Designing a minibinder against the bacterial transcriptional regulator MraZ

Target sequence: MFRGANKVILDSKGRLAMPTRYRERIMDRSNGRLIATVDRSDRCLLIYPLPDWEEIELKLRRLPSLNPVARRLQRLMIGYATDLDLDNSGRVLIPPSLREYAGLSRAAMLIGQGSRFELWDEAHWNECREQWMNVDETAEALPPELETLSL

Starting binder sequence: HRSEEERRREEERREFEELLEILRELQREMEEERRRGGERSYRAYASNALIFRFLKEEAVELWRRLRRQ

This is the structural model for those sequences.
């Protein structure tokens, strides 16, 4: 179970140091094996230990592929999915395509979120955080069949 | 031409209904996983919640397109 927000710095090749408090748990969970993919909604990266990603991938593959929305989600999340390995120095390399997707430059935020991490460009993270704190009460009324569908 | 637009709209309504069915099934699974508890159920809930969020956002967008008619 991962938690906490950490500022991390990507070097010029896209490597970042995984915070030390997470490294043992990553080694225990997956022997340093991680999968990075994309979050469609927030334009950040999602990073999972391999076993946790495998469960998500199985569920994604079971979605009805004839539905165009389900197919797009499958293509996006599975298509961007990239193996990352924690090296002997505790670093991971974020590939260029993923860095471009999330707008990552140098300063990033690595957010522990239970069984996964989120990796955000720091400036983008700060903008979203301010939006979350400045609640706008304007709300669109949804039909009943959507309003009853909540987490 | 009008017949073709009507076919597209009917297809979008079918897609919307299919998304609702997928979302309802995911919601039932998540409710069962929450009731069971435990680490395995927590992980299953989290994976279903991710998929649910993406699909619901798409369903809302599709509903908006259908409503504009």
């Amino acid at each position: 179970m991962f938690r906490g927000a950490n500022k991390v710095i990507l070097d010029s090749k896209g490597r970042l140091a995984m915070p030390t408090r997470y490294r043992e748990r990553i080694m225990d969970r997956s022997n340093g094996r991680l999968i990075a993919t994309v979050d469609r909604s927030d334009r950040c990266l999602l990073i999972y230990p391999l076993p946790d990603w495998e469960e998500i991938e199985l569920k994604l593959r079971r979605l009805p592929s004839l539905n165009p929305v389900a197919r797009r989600l499958q293509r996006l999340m599975i298509g961007y999915a990239t193996d990352l390995d924690l090296d002997n120095s505790g670093r991971v390399l974020i590939p260029p395509s993923l860095r471009e997707y999330a707008g990552l430059s140098r300063a990033a935020m690595l957010i522990g979120q239970g069984s996964r991490f989120e990796l955000w460009d720091e400036a983008h993270w700060n903008e979203c955080r301010e939006q979350w704190m400045n609640v706008d009460e304007t709300a669109e009324a949804l039909p009943p069949e959507l309003e009853t569908l909540s987490l | 031409h009008r017949s073709e637009e009507e076919r597209r709209r009917e297809e979008e309504r079918r897609e919307f209904e299919e998304l609702l069915e997928i979302l309802r099934e995911l919601q039932r699974e998540m409710e069962e996983e929450r009731r069971r508890g435990g680490e395995r159920s927590y992980r299953a809930y989290a994976s279903n919640a991710l998929i649910f969020r993406f699909l619901k956002e798409e369903a809302v967008e599709l509903w908006r397109r259908l409503r504009r008619q």

All structures and binding outcomes here are computer predictions, not measurements.

1. What do E18L and R24Q do to the starting binder, our first template? In its helix 1, Glu18 hydrogen-bonds to target Asn67, while Arg24 only grazes target Glu145 and Leu149. Result: The mutant is disfavored by the calculation, so the template, the best design so far, stays. No reliable bound structure emerges. Leucine cannot make Glu18's side-chain hydrogen bond, a possible cost, but neither substitution is tested alone.

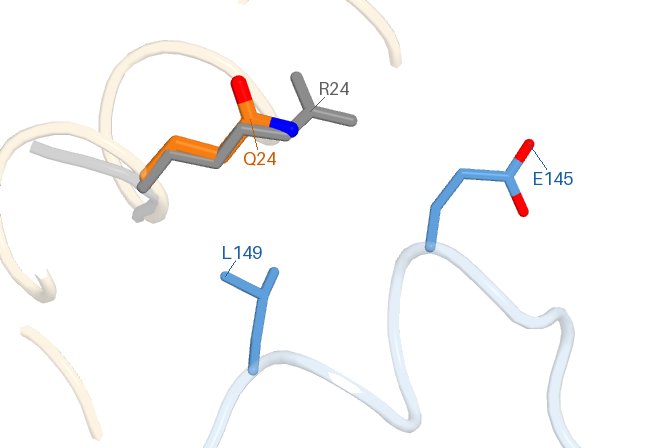
R24Q near target Glu145 and Leu149, with the old side chain gray, the new one orange and target residues blue. Each close-up shows one of several predicted models, with close polar atoms joined by dashes; a bond that most other predictions lack is treated as absent in the text.

2. How do L50Y and F52R fare in helix 2? Binder Leu50 rests against target Ile56 and Met77, and binder Phe52 against target Leu149, Ser150 and Leu151. Result: The pair is predicted to be deleterious and is dropped. The binder's placement is uncertain, but more polar side chains may suit these largely hydrophobic patches poorly.

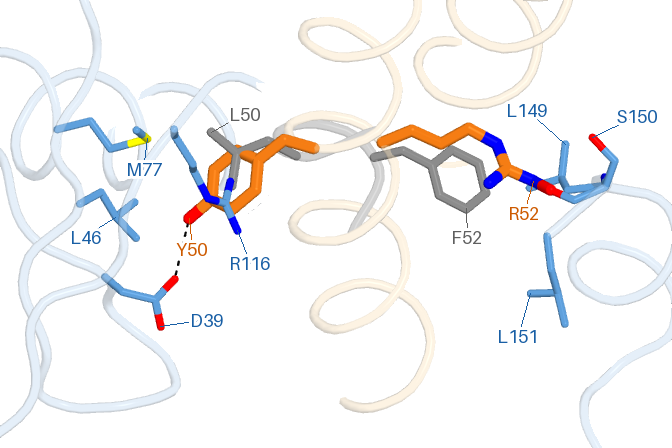
L50Y and F52R with target residues including Met77, Leu149 and Leu151.

3. What follows from E33N and I51M? Binder Glu33, in helix 1, brushes target Lys59, while binder Ile51, in helix 2, nestles against target Lys59, Leu60 and Leu63. Result: The calculation disfavors the mutant, and the template stays. There is no dependable complex to inspect, though flexible methionine may fill the site less well than branched isoleucine.

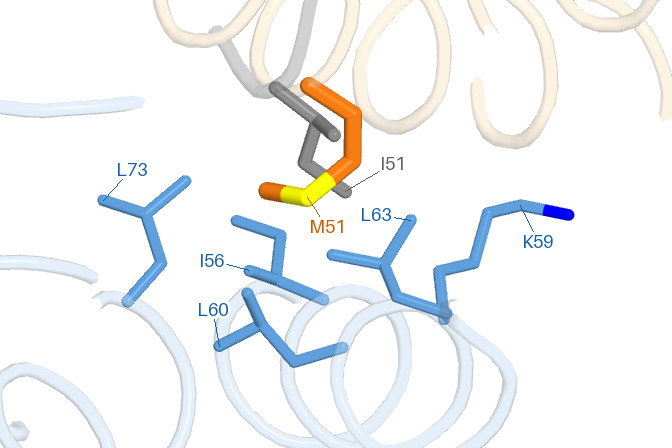
I51M among target Ile56, Lys59, Leu60, Leu63 and Leu73.

4. What does R53F do? In helix 2, binder Arg53 forms a salt bridge with target Asp39 but also lies near the positive target Arg116. Result: Predicted to be deleterious, the substitution is discarded. The bound arrangement is unclear; losing the salt bridge probably costs more than relieving the repulsion gains.

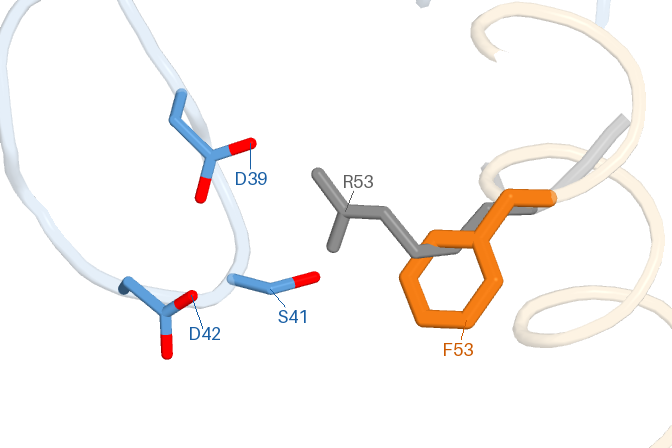
R53F beside target Asp39, Ser41 and Asp42.

5. How does E15I fare? Binder Glu15, in helix 1, lies against target Pro68. Result: The calculation favors this mutant, which becomes the template. Ile15 keeps the proline contact, and a backbone hydrogen bond to target Asn67 appears. A hydrophobic side chain likely matches the nonpolar proline ring better than a charged one.

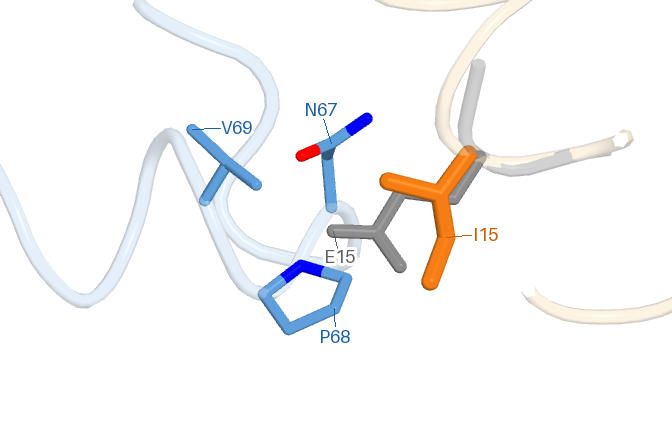
E15I beside target Asn67, Pro68 and Val69.

6. What happens with I22V? Binder Ile22, in helix 1, touches target Pro64. Result: The change is predicted to be neutral and is not adopted. Val22 still reaches that proline, and binder Leu19 gains contact with target Asn67, so isoleucine's extra methyl group seems dispensable.

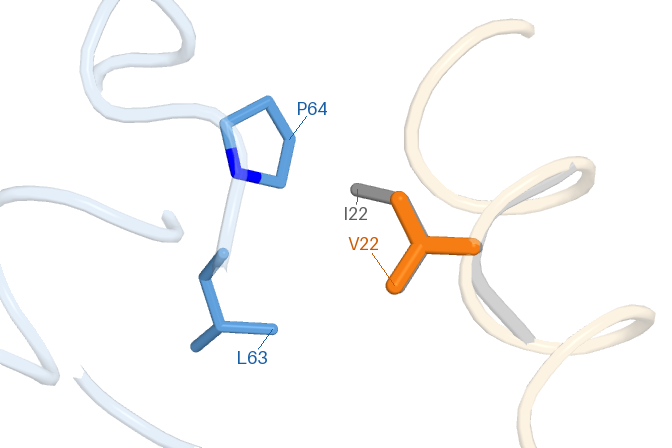
I22V next to target Leu63 and Pro64.

7. What do F16Y and E33Y do in helix 1? Binder Phe16 leans on target Leu146, and binder Glu33 scarcely reaches target Lys59. Result: The pair is predicted to be beneficial and enters the template. Tyr16 keeps the leucine contact and adds a hydrogen bond to target Glu145, while Tyr33 remains peripheral. Binder Ala44 and Ser47 also gain hydrogen bonds to target Lys59. Tyr16's hydroxyl is a plausible contributor, but the two substitutions cannot be credited separately.

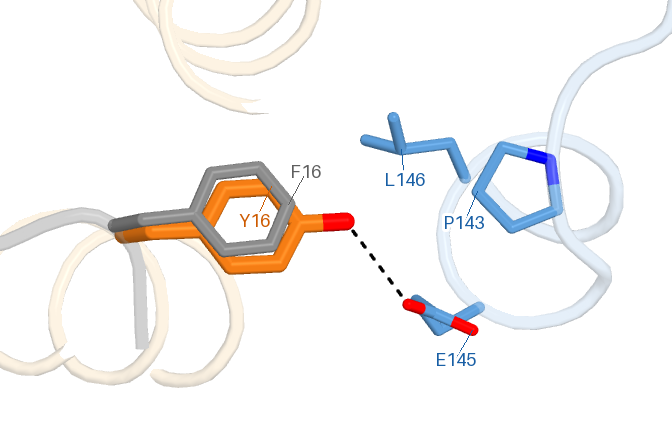
F16Y with target Pro143, Glu145 and Leu146.

8. How do L19R and L20M compare with the template? In helix 1, binder Leu19 contacts target Val69, and binder Leu20 contacts target Glu145 and Leu146. Result: The mutant is strongly disfavored by the calculation and set aside. It cannot be placed reliably on the target. Burying a charge against valine is a likely penalty, although the methionine may contribute.

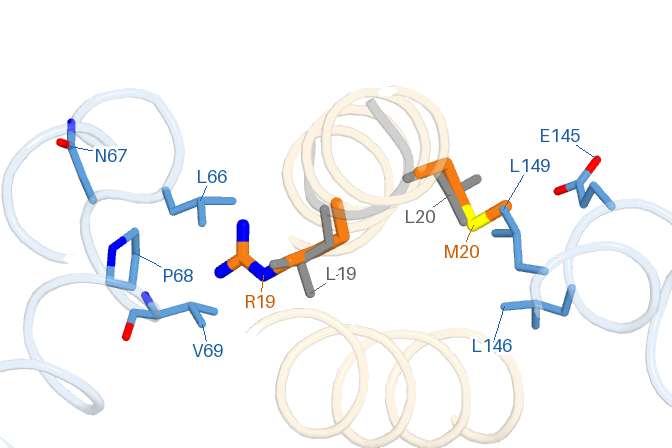
L19R and L20M with target residues including Val69, Glu145 and Leu146.

9. What is the effect of Q27K? Binder Gln27, in helix 1, hydrogen-bonds to the backbone of target Thr148 and Ser150 and rests on target Leu149. Result: The calculation disfavors lysine, so glutamine stays. Lys27 keeps the hydrogen bonds but loses the leucine contact, and binder Phe52 loses contact with target Ser150. Looser packing along the target's tail may be responsible.

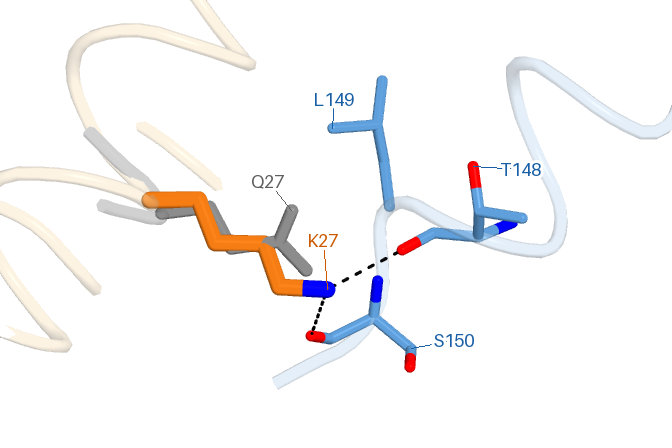
Q27K alongside target Thr148, Leu149 and Ser150.

10. What about Q27R with K56R? Binder Gln27 holds the target's tail as above, while binder Lys56, in helix 2, hydrogen-bonds to the backbone of target Leu146 and Leu149. Result: This combination is predicted to be deleterious and is not kept. Arg56 preserves those bonds, but Arg27 loses the one to target Ser150, and binder Tyr42 and Arg43 lose contacts farther away. These losses may matter, though neither substitution can be singled out.

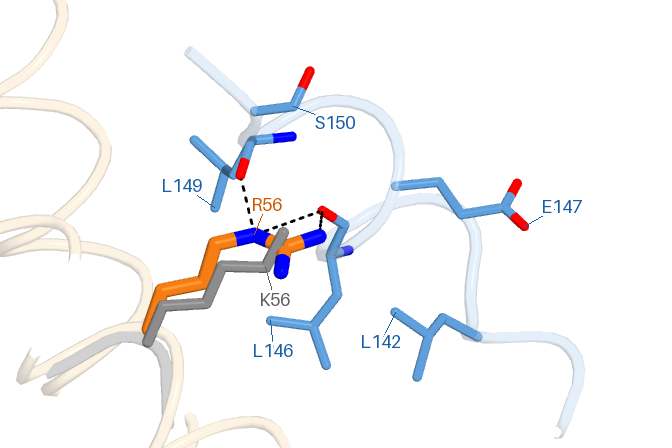
K56R with target residues including Leu146, Leu149 and Ser150.

11. What does E58R do? Binder Glu58, in helix 2, forms salt bridges with target Arg40 and Arg72 and touches target Val69. Result: The calculation strongly disfavors the charge reversal, and the template stands. Arg58 retains the valine contact but loses the salt bridges and puts a positive charge near target Arg72. This basic patch appears to need an acidic partner.

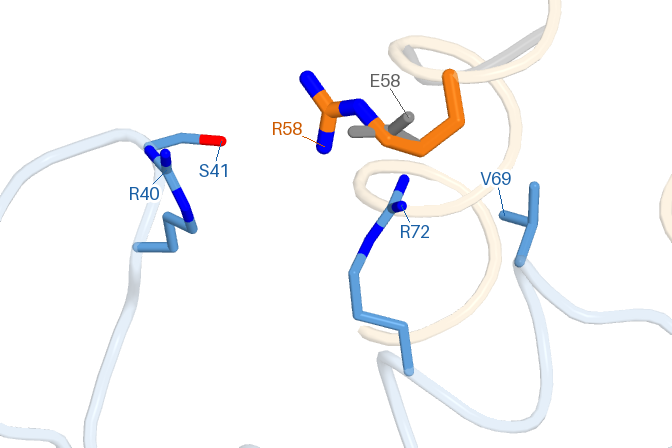
E58R among target Arg40, Ser41, Val69 and Arg72.

12. How does N48T fare? Binder Asn48, in helix 2, hydrogen-bonds to target Lys59. Result: The predicted effect is neutral, leaving the template unchanged. Thr48 bonds to the same lysine and lies against it, suggesting that either small polar side chain serves.

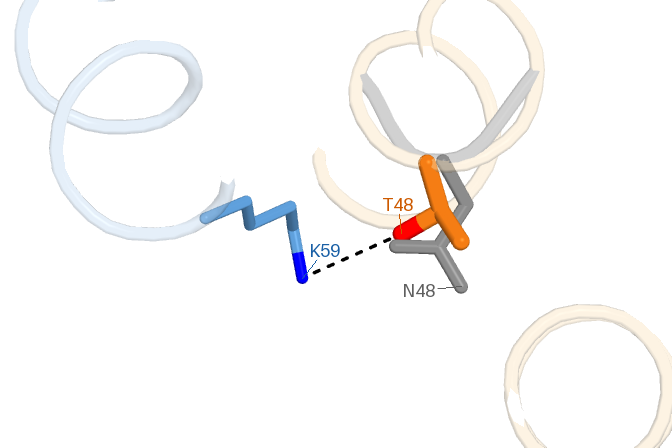
N48T beside target Lys59.

13. What follows from L23W? Binder Leu23, in helix 1, sits against target Leu149. Result: Tryptophan is predicted to be strongly deleterious and is dropped. It reaches target Leu146 as well as Leu149, but binder Tyr16 and Leu20 lose their hold on Leu146, and binder Gln27 loses its bond to target Thr148. The bulky ring probably crowds out its neighbors.

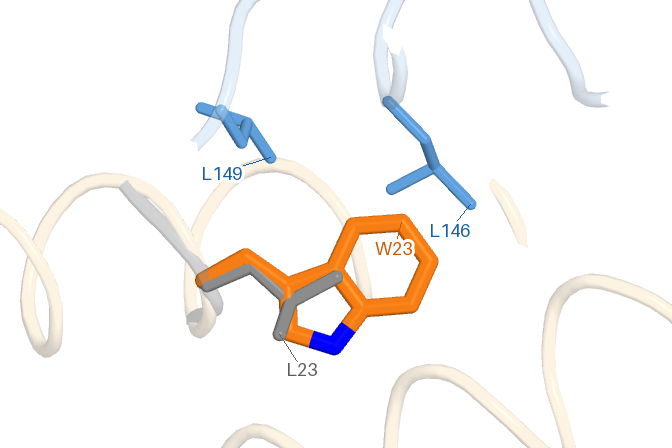
L23W against target Leu146 and Leu149.

14. What happens when E18A accompanies Q27K? Binder Glu18 hydrogen-bonds to target Asn67, and binder Gln27 to the backbone of target Thr148 and Ser150. Result: The calculation disfavors the pair by a wide margin, and neither is kept. Lys27 maintains glutamine's contacts, whereas Ala18 hardly reaches the asparagine. The setback exceeds that of Q27K alone, suggesting that Glu18's hydrogen bond matters, in line with mutant 1.

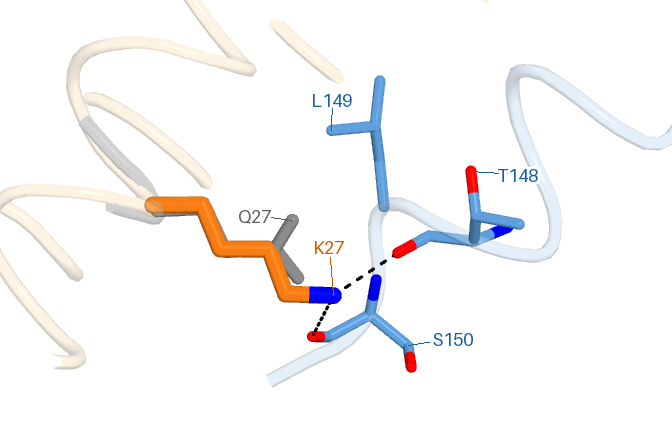
Q27K near target Thr148, Leu149 and Ser150.

15. What is the effect of Y42R? Binder Tyr42, in helix 2, lies on target Met1. Result: Arginine is predicted to be deleterious, so tyrosine remains. Arg42 finds no lasting partner on the target. An aromatic ring presumably offers methionine a better surface than a flexible, charged chain does.

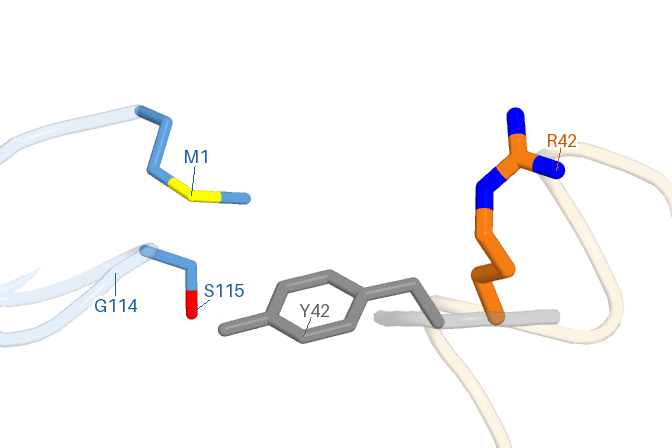
Y42R with target Met1, Gly114 and Ser115.

16. What do S47A and F52H do in helix 2? Binder Ser47 touches target Ile56 and hydrogen-bonds to target Lys59, while binder Phe52 covers target Leu149, Ser150 and Leu151. Result: Favored by the calculation, this mutant becomes the template. Ala47 sits against target Glu55 and Ile56. His52 keeps both leucine contacts and hydrogen-bonds to the backbone of target Leu149. Elsewhere, binder Tyr33 bonds to target Lys59 and binder Glu39 pairs with target Arg29, while binder Gln27 loses its bond to target Ser150. Histidine may help by combining a flat ring with a polar group, but its effect is not separated from alanine's.

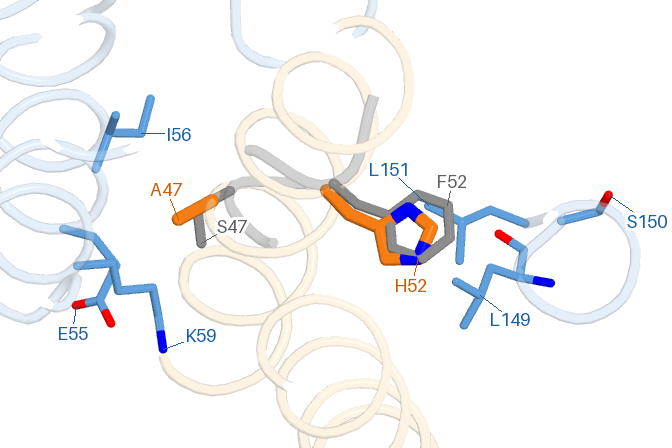
S47A and F52H with target Glu55, Ile56, Lys59 and Leu149 to Leu151.

17. How do I22M and Q27K fare together? Binder Ile22 touches target Pro64, and binder Gln27 now rests on target Leu149 and Leu151. Result: The pair is predicted to be neutral, and the template is retained. Met22 adds contact with target Asn67, while Lys27 keeps both leucine contacts and bonds to the backbone of target Thr148 and Ser150. These added contacts do not explain the lack of gain. Methionine may offset a cost of lysine, or this template may tolerate lysine better.

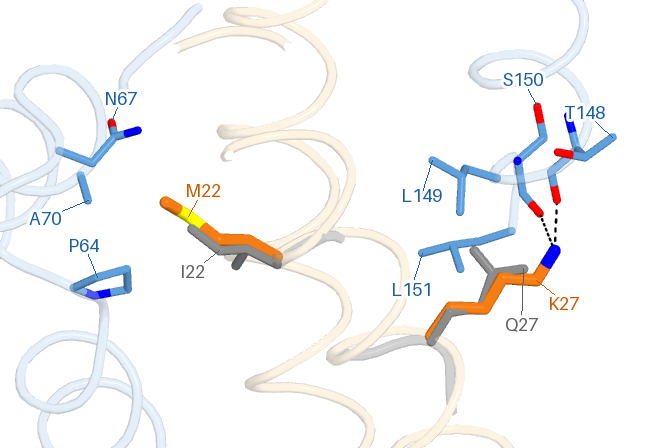
I22M and Q27K with target residues including Pro64, Asn67 and Thr148 to Leu151.

The best design is mutant 16, which carries E15I, F16Y, E33Y, S47A and F52H. The calculation strongly favors it over the starting binder, and its interface is predicted with confidence.

Final binder sequence: HRSEEERRREEERRIYEELLEILRELQREMEEYRRRGGERSYRAYAANALIHRFLKEEAVELWRRLRRQ

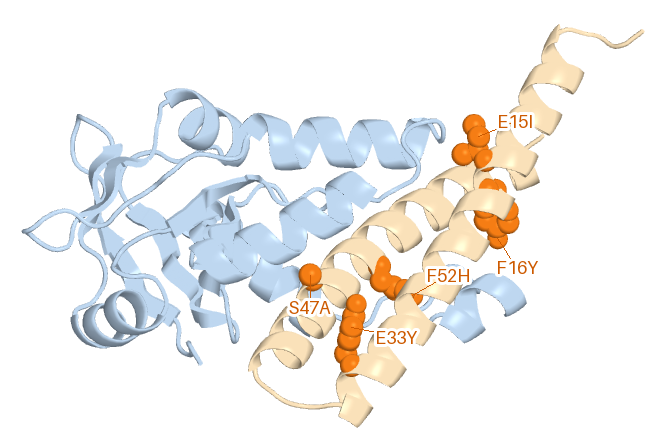
The final complex, with the target pale blue, the binder pale orange and side chains that differ from the start as orange spheres.

Along binder helix 1, the predictions favor hydrophobic side chains of moderate size: Ile15, Leu19 and isoleucine or valine at position 22 against target Pro68, Val69 and Pro64, and Leu20 and Leu23 against target Leu146 and Leu149. In helix 2, binder Leu50, Ile51, Phe54 and Leu55 cover the hydrophobic surface around target Ile56, Leu63 and Leu73, binder Trp63 meets the target's tail, and binder Tyr42 covers target Met1. Of these, Phe54, Leu55 and Trp63 are untested by substitution.

Around that core, the predictions favor complementary charges: an acid at binder position 58 facing target Arg40 and Arg72, and a base at 53 facing target Asp39. They also favor a hydrogen-bonding partner for target Asn67 at binder position 18, and accept asparagine or threonine at 48. Rings that both pack and hydrogen-bond, binder Tyr16 and His52, appear in favored pairs, and no mutant replacing binder Gln27 improves on its template. The calculations argue against reversing the charge at binder position 58, removing it at 53 or adding bulk at 23, and against arginine at the nonpolar contacts of position 42 and probably 19 and 52.